Client: Which surface of the target does this binder cover?

Consultant: The target is integration host factor subunit beta, from a bacterial DNA-bending protein. The starting minibinder lays its second and third helices across a hydrophobic patch of helices and strands, edged by charged side chains.

Client: The target sequence is: MNRSELIEHLAAKKDISNKRAEEIVNIIFNSMADAMVGGERIEIRGLGSFVIKEYDTYTGRNPKTGEPITVRPKKLPFFKVGKELKEMVIG

The starting binder is: PSAFEELLRSLSRPQRRALRRVARILEEEGGGEEEAEESAVEIFREAAAAFREWFRRRVARALQ

This is the structural model for those sequences.
């Protein structure tokens, strides 16, 4: 069941608007992303658990000046990975 | 202890906040507190399963 199907399912099952159902789903999904960024385990009884490890730093270059800069995922690996995966799914 | 309290104990701090907010929203929609808490548990488990499956697919595609 994908996110859109979950929203429609919730709205119908609980007899609430799609807007409220989307709000609820967003609250839950954002809590999962926040836990992953913080390095916390996501543990749900009967569903298993998972954790995302931090990414390593590396040295990149400033595209305008060419000077070396340290590039690292700050605290949002979900931000970077989420955008790339969304584009892969769509396109 | 209720299913709501058991689930809260197993969750991380951001997830606990989310579960309580969901229960509050459902209570405002006209349910009693106990019914809202039971609904929140059900919804949270369904949403978490959907999130886990979405994430698993994302990781699998990134590794190909």
């Amino acid at each position: 069941m994908n996110r859109s199907e979950l929203i429609e399912h919730l709205a119908a099952k609980k007899d609430i608007s799609n807007k409220r159902a989307e709000e609820i789903v967003n609250i839950i999904f954002n809590s999962m992303a926040d836990a992953m960024v913080g390095g916390e385990r996501i543990e749900i009884r009967g569903l298993g658990s998972f954790v995302i490890k931090e990414y390593d730093t590396y040295t990149g270059r400033n595209p305008k000046t060419g000077e070396p800069i340290t590039v690292r995922p700050k605290k949002l690996p979900f931000f970077k990975v989420g955008k790339e995966l969304k584009e892969m799914v769509i396109g | 202890p209720s299913a709501f309290e058991e689930l809260l104990r197993s969750l991380s701090r951001p997830q606990r906040r989310a579960l309580r907010r969901v229960a509050r929203i459902l209570e405002e929609e006209g349910g009693g507190e106990e019914e809202a808490e039971e609904s929140a548990v059900e919804i949270f488990r369904e949403a978490a399963a959907a999130f886990r499956e979405w994430f698993r697919r994302r990781v699998a595609r990134a590794l190909q």

Where does the evidence come from?

Consultant: Both structures and binding outcomes are computed, by evaluating modelled interfaces, and nothing is measured. Each variant mutates the incumbent, the best binder so far, and is compared with it.

Client: What do Arg21→Ile and Ala50→Ile do together?

Consultant: The modelled interface holds level. In helix 3, Ile50 packs against target Met1, Leu6 and Phe29, which alanine only grazes. In helix 2, Ile21 largely loses arginine's contact with target Ile27, and binder Glu46 drops its hydrogen bond to target His9. Gains and losses may cancel.

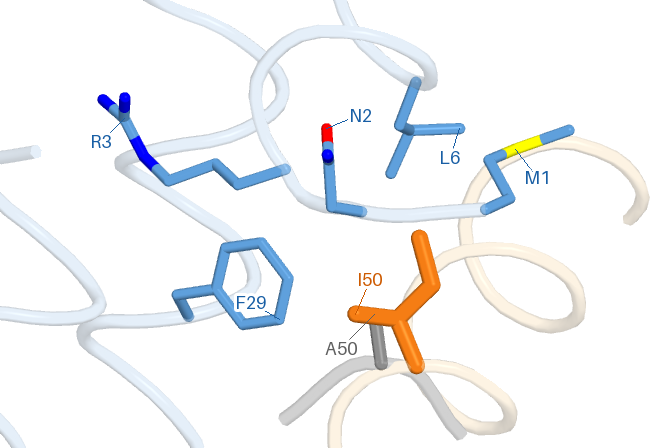
Binder Ala50→Ile near target Met1, Leu6 and Phe29, with the old side chain gray, the new one orange and target residues blue. Dashes in these pictures mark polar contacts in a single prediction; the description keeps to bonds found in a majority of the models.

Client: What about Arg52→Gly, in helix 3?

Consultant: It makes little difference to the modelled interface. Arginine hydrogen-bonds to the backbone of target Leu47 and rests on target Phe50, while glycine makes no lasting contact. Those interactions seem dispensable in this pose.

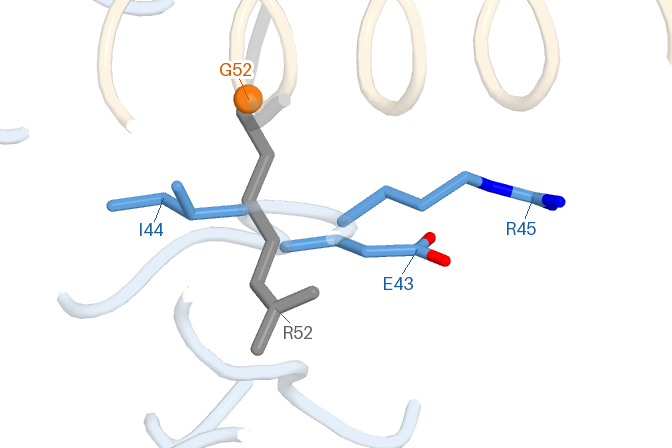
Arg52→Gly, with target Glu43, Ile44 and Arg45.

Client: And Arg21→Ala?

Consultant: The modelled interface is essentially unchanged. Alanine still packs on target Ile27, suggesting that neither arginine's length nor its charge is needed here.

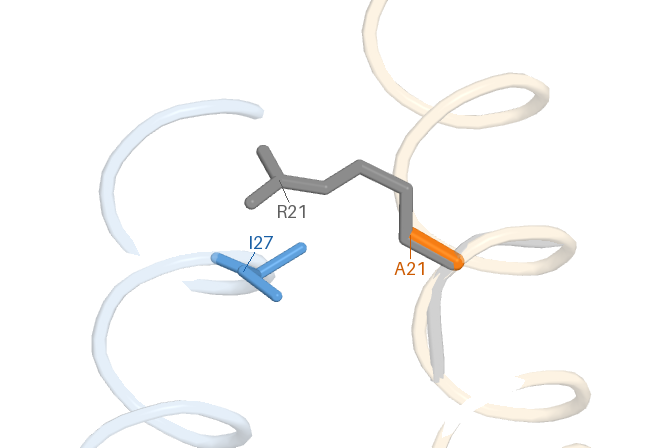
Arg21→Ala beside target Ile27.

Client: How does Glu28→Gln fare, in helix 2?

Consultant: The modelled interface stays about the same. The salt bridge to target Arg20 becomes a hydrogen bond, as expected when an amide replaces a carboxylate.

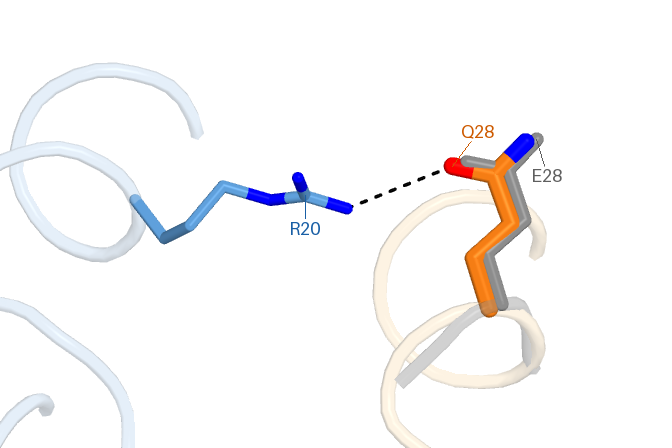
Glu28→Gln beside target Arg20.

Client: Suppose we combine Glu29→Tyr and Phe51→Tyr.

Consultant: No real change emerges in the modelled interface. Tyr29 keeps glutamate's contact with target Ile16 and trades its salt bridge to target Arg20 for packing. Tyr51 retains phenylalanine's contacts with target Phe29, Met32 and Met36, but loses target Phe50. That hydrophobic patch apparently tolerates either ring.

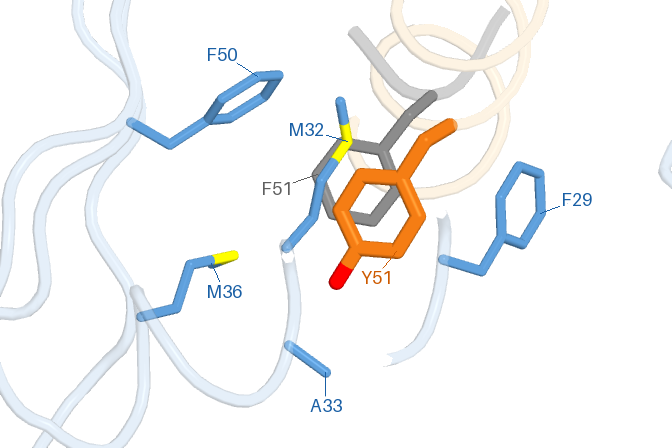
Phe51→Tyr among target Phe29, Met32, Met36 and Phe50.

Client: What happens with Arg61→Lys?

Consultant: The modelled interface is unaffected. Both side chains are positive, and neither makes steady contact with the target from this end of helix 3.

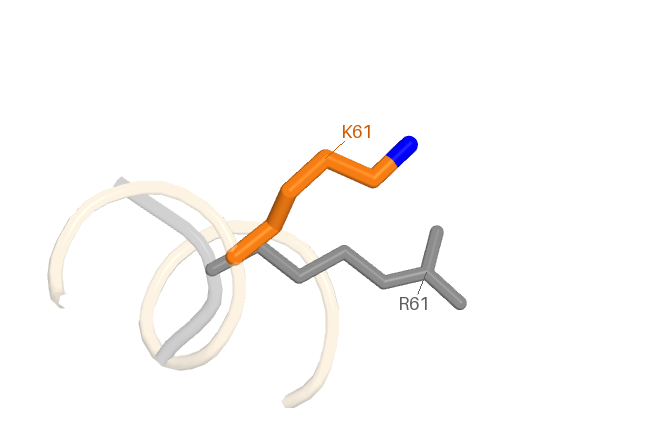
Arg61→Lys, with no target residue close enough to draw.

Client: And Arg52→Gly with Trp54→Leu?

Consultant: Together they leave the modelled interface about where it was. Leu54 reaches target Asn2, whereas tryptophan has no steady partner. Gly52 gives up arginine's hydrogen bond and only brushes target Phe50 and Phe79.

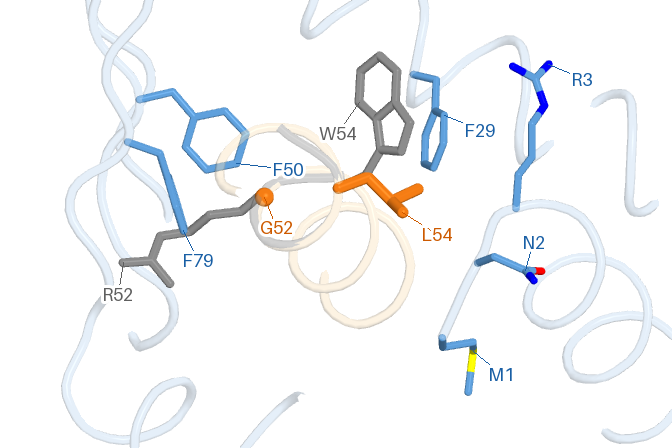
Trp54→Leu and Arg52→Gly, with target Asn2, Phe29, Phe50 and Phe79.

Client: What does Glu28→Asp do?

Consultant: The modelled interface scarcely changes. The shorter acid loses the salt bridge to target Arg20, so that bridge looks optional, perhaps because binder Glu29 also pairs with this arginine.

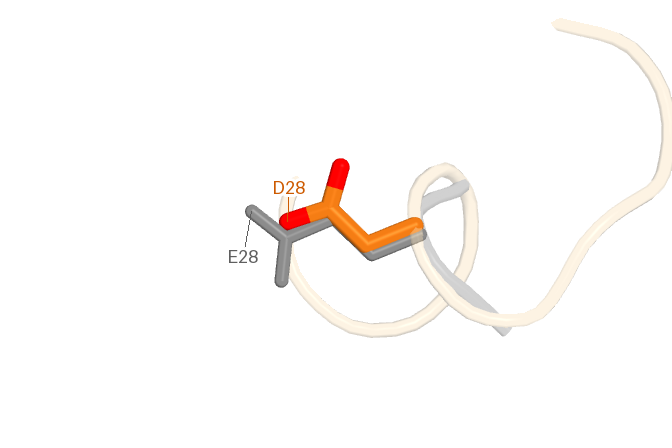
Glu28→Asp, with no target residue near enough to show.

Client: How about Gln15→His with Phe44→Leu?

Consultant: The modelled interface deteriorates, and the pose shifts. In helix 2, His15 keeps glutamine's packing on target Ser31, adds a hydrogen bond to its backbone and reaches target Met32 and Ile42. In helix 3, Leu44 meets target Ile44 instead of phenylalanine's partners, target Ile28 and Met32. Losing the ring may outweigh the new contacts, but neither mutation is tested alone.

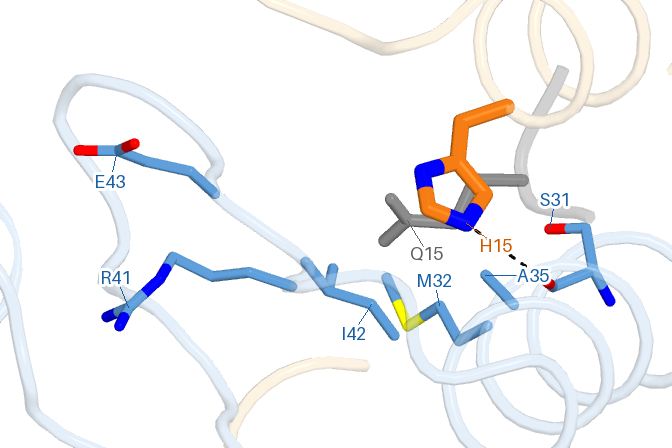
Gln15→His near target Ser31, Met32 and Ile42.

Client: What about Pro14→Ala, early in helix 2?

Consultant: The modelled interface remains comparable. Proline rests on target Asp34, while alanine only skims target Ser31, so this edge contact probably contributes little.

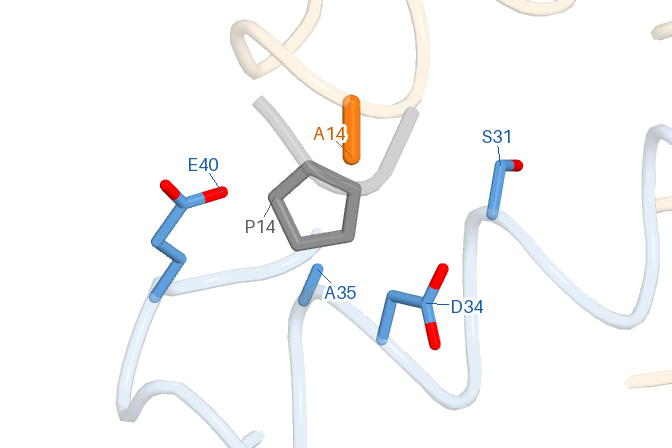
Pro14→Ala near target Ser31 and Asp34.

Client: And Ala47→Leu, in helix 3?

Consultant: The modelled interface neither improves nor deteriorates appreciably. Leucine keeps alanine's contact with target Ile28 and adds target Leu6 and Val25. Hydrophobic bulk fits, but the contacts don't explain why it brings no gain.

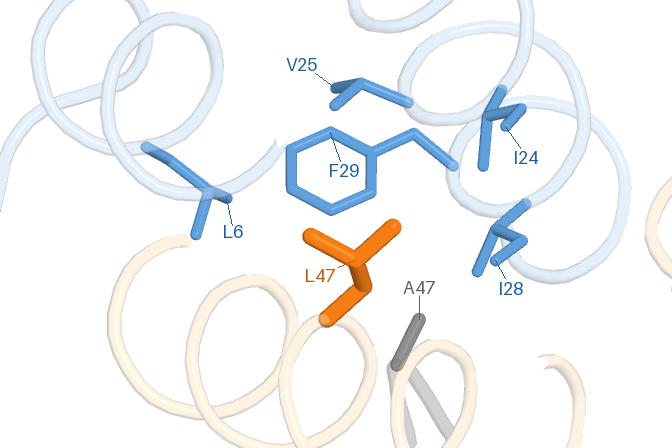
Ala47→Leu among target Leu6, Val25 and Ile28.

Client: What comes of Ser10→Tyr, in helix 1?

Consultant: Little changes in the modelled interface. Serine grazes target Glu43, and tyrosine finds no steady partner. The starting design remains the incumbent.

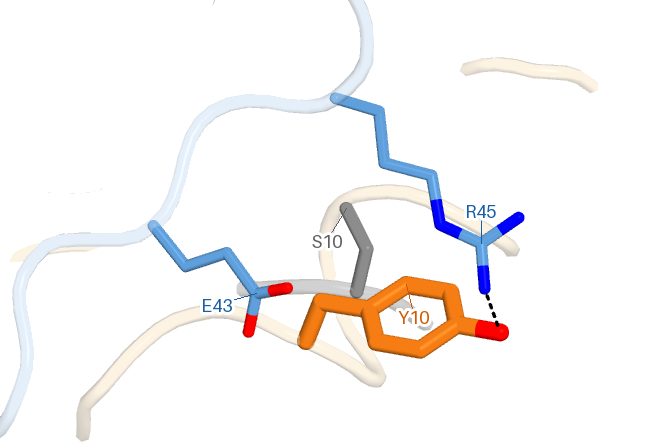
Ser10→Tyr near target Glu43 and Arg45.

Client: What about Trp54→Leu alone?

Consultant: The modelled interface improves greatly, and this variant becomes the incumbent. Leucine packs on target Asn2 and Phe29, where tryptophan had no stable contact. The pose shifts, bringing binder Arg52 onto target Met32, and binder Phe55 and Arg56 onto target Ile44. The smaller side chain may let helix 3 seat better. Since the same mutation gives no gain alongside Gly52, its benefit appears to depend on Arg52.

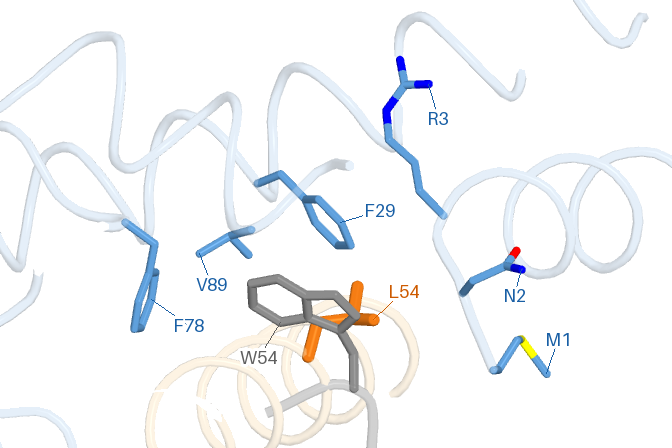
Trp54→Leu near target Asn2 and Phe29.

Client: With Leu54 carried forward, what do Phe55→Ala and Arg58→Leu do?

Consultant: The modelled interface deteriorates sharply. Phe55 packs on target Met36, Ile44, Phe50 and Leu85, of which alanine keeps only Phe50. Position 58 moves from target Phe78 to target Ile44 and Leu47 as the pose changes. Removing a large ring from this hydrophobic patch is a plausible cause, though Leu58 may share responsibility.

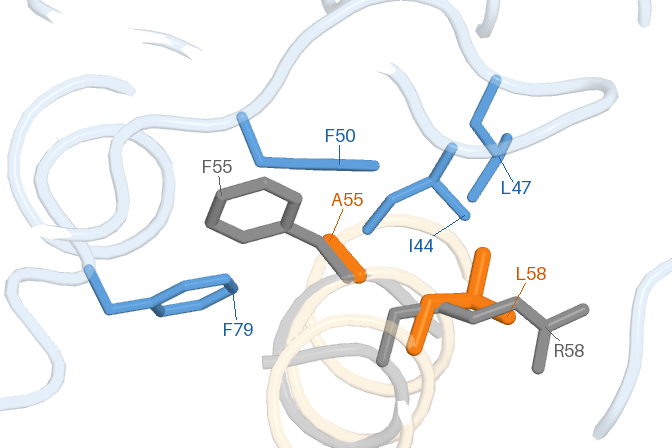
Phe55→Ala and Arg58→Leu, with target Ile44, Leu47 and Phe50.

Client: And Glu46→Gln with Arg52→Ala?

Consultant: There is a large deterioration in the modelled interface. Gln46 loses glutamate's hydrogen bond to target His9 and salt bridge to target Lys13. Ala52 touches target Phe79 in place of target Met32 and Ile44. The pose shifts, and binder Phe55 and Arg56 also leave target Ile44. Either mutation could be responsible.

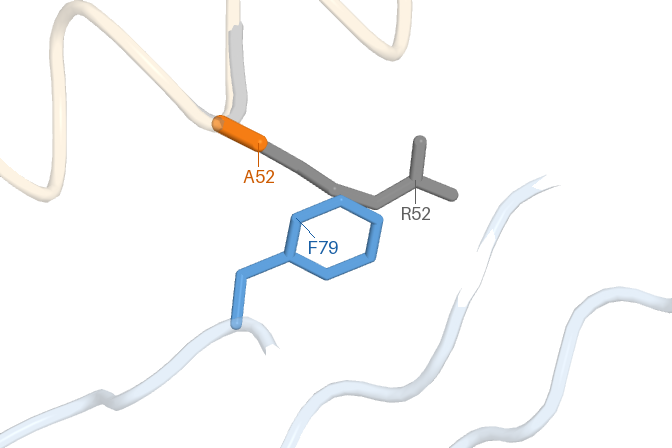
Arg52→Ala beside target Phe79.

Client: How do Ile25→Val and Ser39→Thr fare?

Consultant: The modelled interface deteriorates markedly, with a shifted pose. In helix 2, Val25 keeps target Ile24 but loses target Glu23. In helix 3, Thr39 lacks serine's hydrogen bond to target Lys14, and binder Glu42 loses its salt bridge to that lysine. Even conservative changes seem able to upset the fit, though their effects can't be separated.

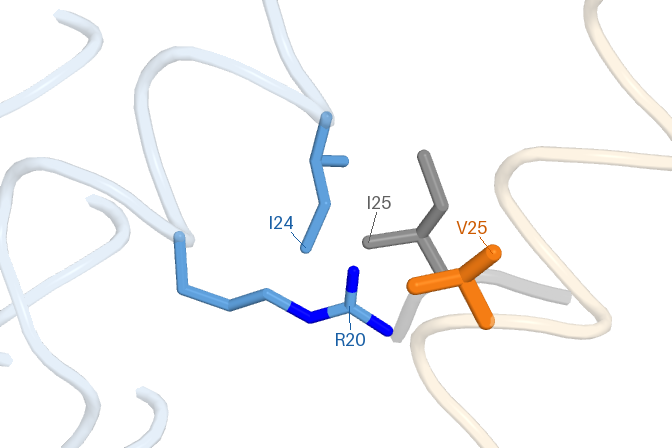
Ile25→Val near target Arg20 and Ile24.

Client: What about Arg21→Leu with Glu42→Ala?

Consultant: The modelled interface deteriorates substantially. Leu21 preserves the packing on target Ile27, but Ala42 forfeits the salt bridges to target Lys13 and Lys14. The pose moves, and binder Phe55 and Arg56 come off target Ile44. Position 21 tolerates other residues in the starting design, so I suspect the lost charge, without an isolating variant to confirm it.

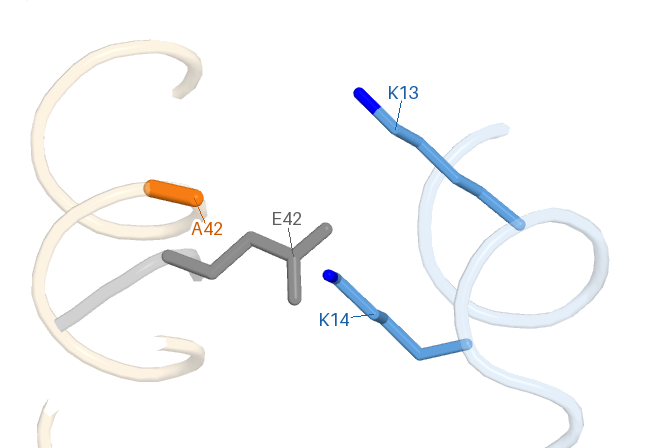
Glu42→Ala beside target Lys13 and Lys14.

Client: And Glu46→Asp with Arg52→Phe?

Consultant: Here the modelled interface deteriorates severely. Asp46 keeps the salt bridge to target Lys13 but loses the hydrogen bond to target His9. Phe52 packs on target Phe50, Phe79 and Leu85 instead of target Met32 and Ile44, and the pose shifts. This fits a role for Arg52 once Leu54 is present, although Asp46 may contribute.

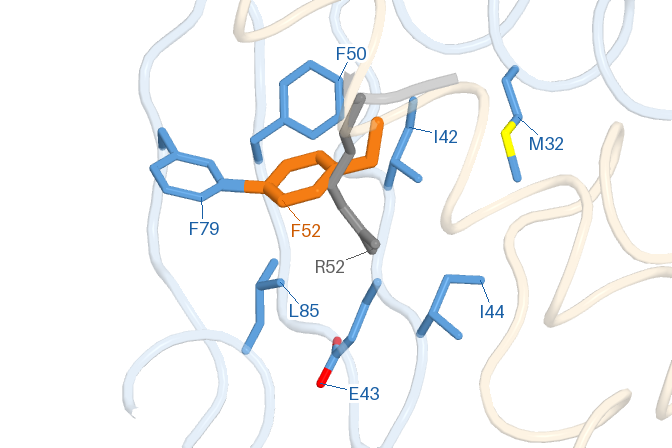
Arg52→Phe with target Met32, Ile44, Phe50, Phe79 and Leu85.

Client: What do Ala50→Val and Ala60→Val do?

Consultant: The modelled interface improves, so both mutations join the incumbent. Val50 packs on target Leu6, which alanine only grazes, and Val60 brushes target Leu47 where alanine has no steady contact. Added hydrophobic packing may help, but neither mutation can claim the credit alone. Ile50 also reaches that leucine, without a net gain, when paired with Ile21 in the starting design.

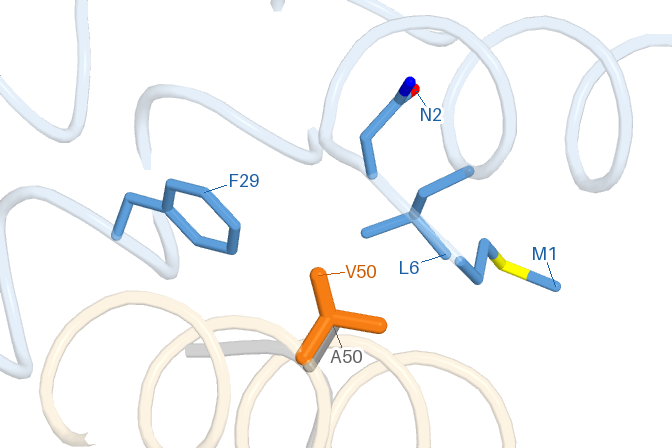
Ala50→Val near target Met1, Leu6 and Phe29.

Client: Which design is best overall?

Consultant: The one carrying Ala50→Val, Trp54→Leu and Ala60→Val. Its modelled interface improves greatly on the start and is predicted with confidence.

Its sequence is: PSAFEELLRSLSRPQRRALRRVARILEEEGGGEEEAEESAVEIFREAAAVFRELFRRRVVRALQ

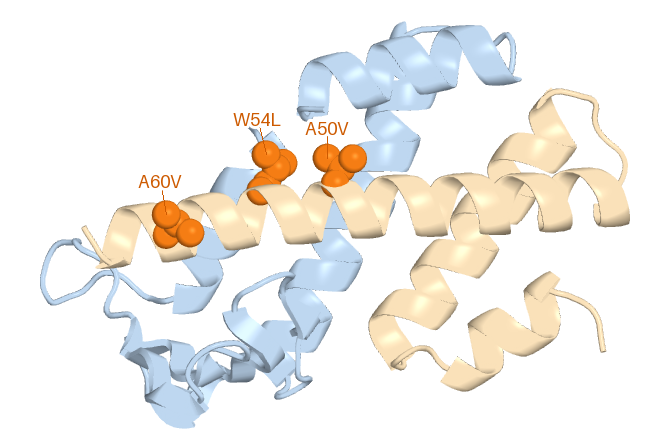
The whole final complex, with the target pale blue, the binder pale orange and side chains that differ from the start as orange spheres.

Client: So what does this target want from a binder?

Consultant: The predictions favor a helix 3 seated closely on the hydrophobic patch. That means leucine rather than tryptophan at binder position 54, against target Phe29, supported by Arg52 lying along target Met32, Ile42 and Ile44. The best design has aromatic rings at binder positions 44, 51 and 55, covering target Ile28, Met32, Met36 and Phe50, and valines at 50 and 60, supported only as a pair.

At the polar edge, the predictions favor keeping binder Ser39, Glu42 and Glu46 facing target His9, Lys13 and Lys14, with binder Ile25 against target Ile24. Binder positions 10, 14, 21, 28, 47 and 61 look tolerant, at least in the starting pose.

They argue against shrinking binder Phe44 or Phe55, removing the charge of Glu42, or replacing Arg52 once Leu54 is present, though these warnings rest on paired mutations. Extra contacts alone often bring no predicted gain, so avoid adding bulk at the expense of how helix 3 sits.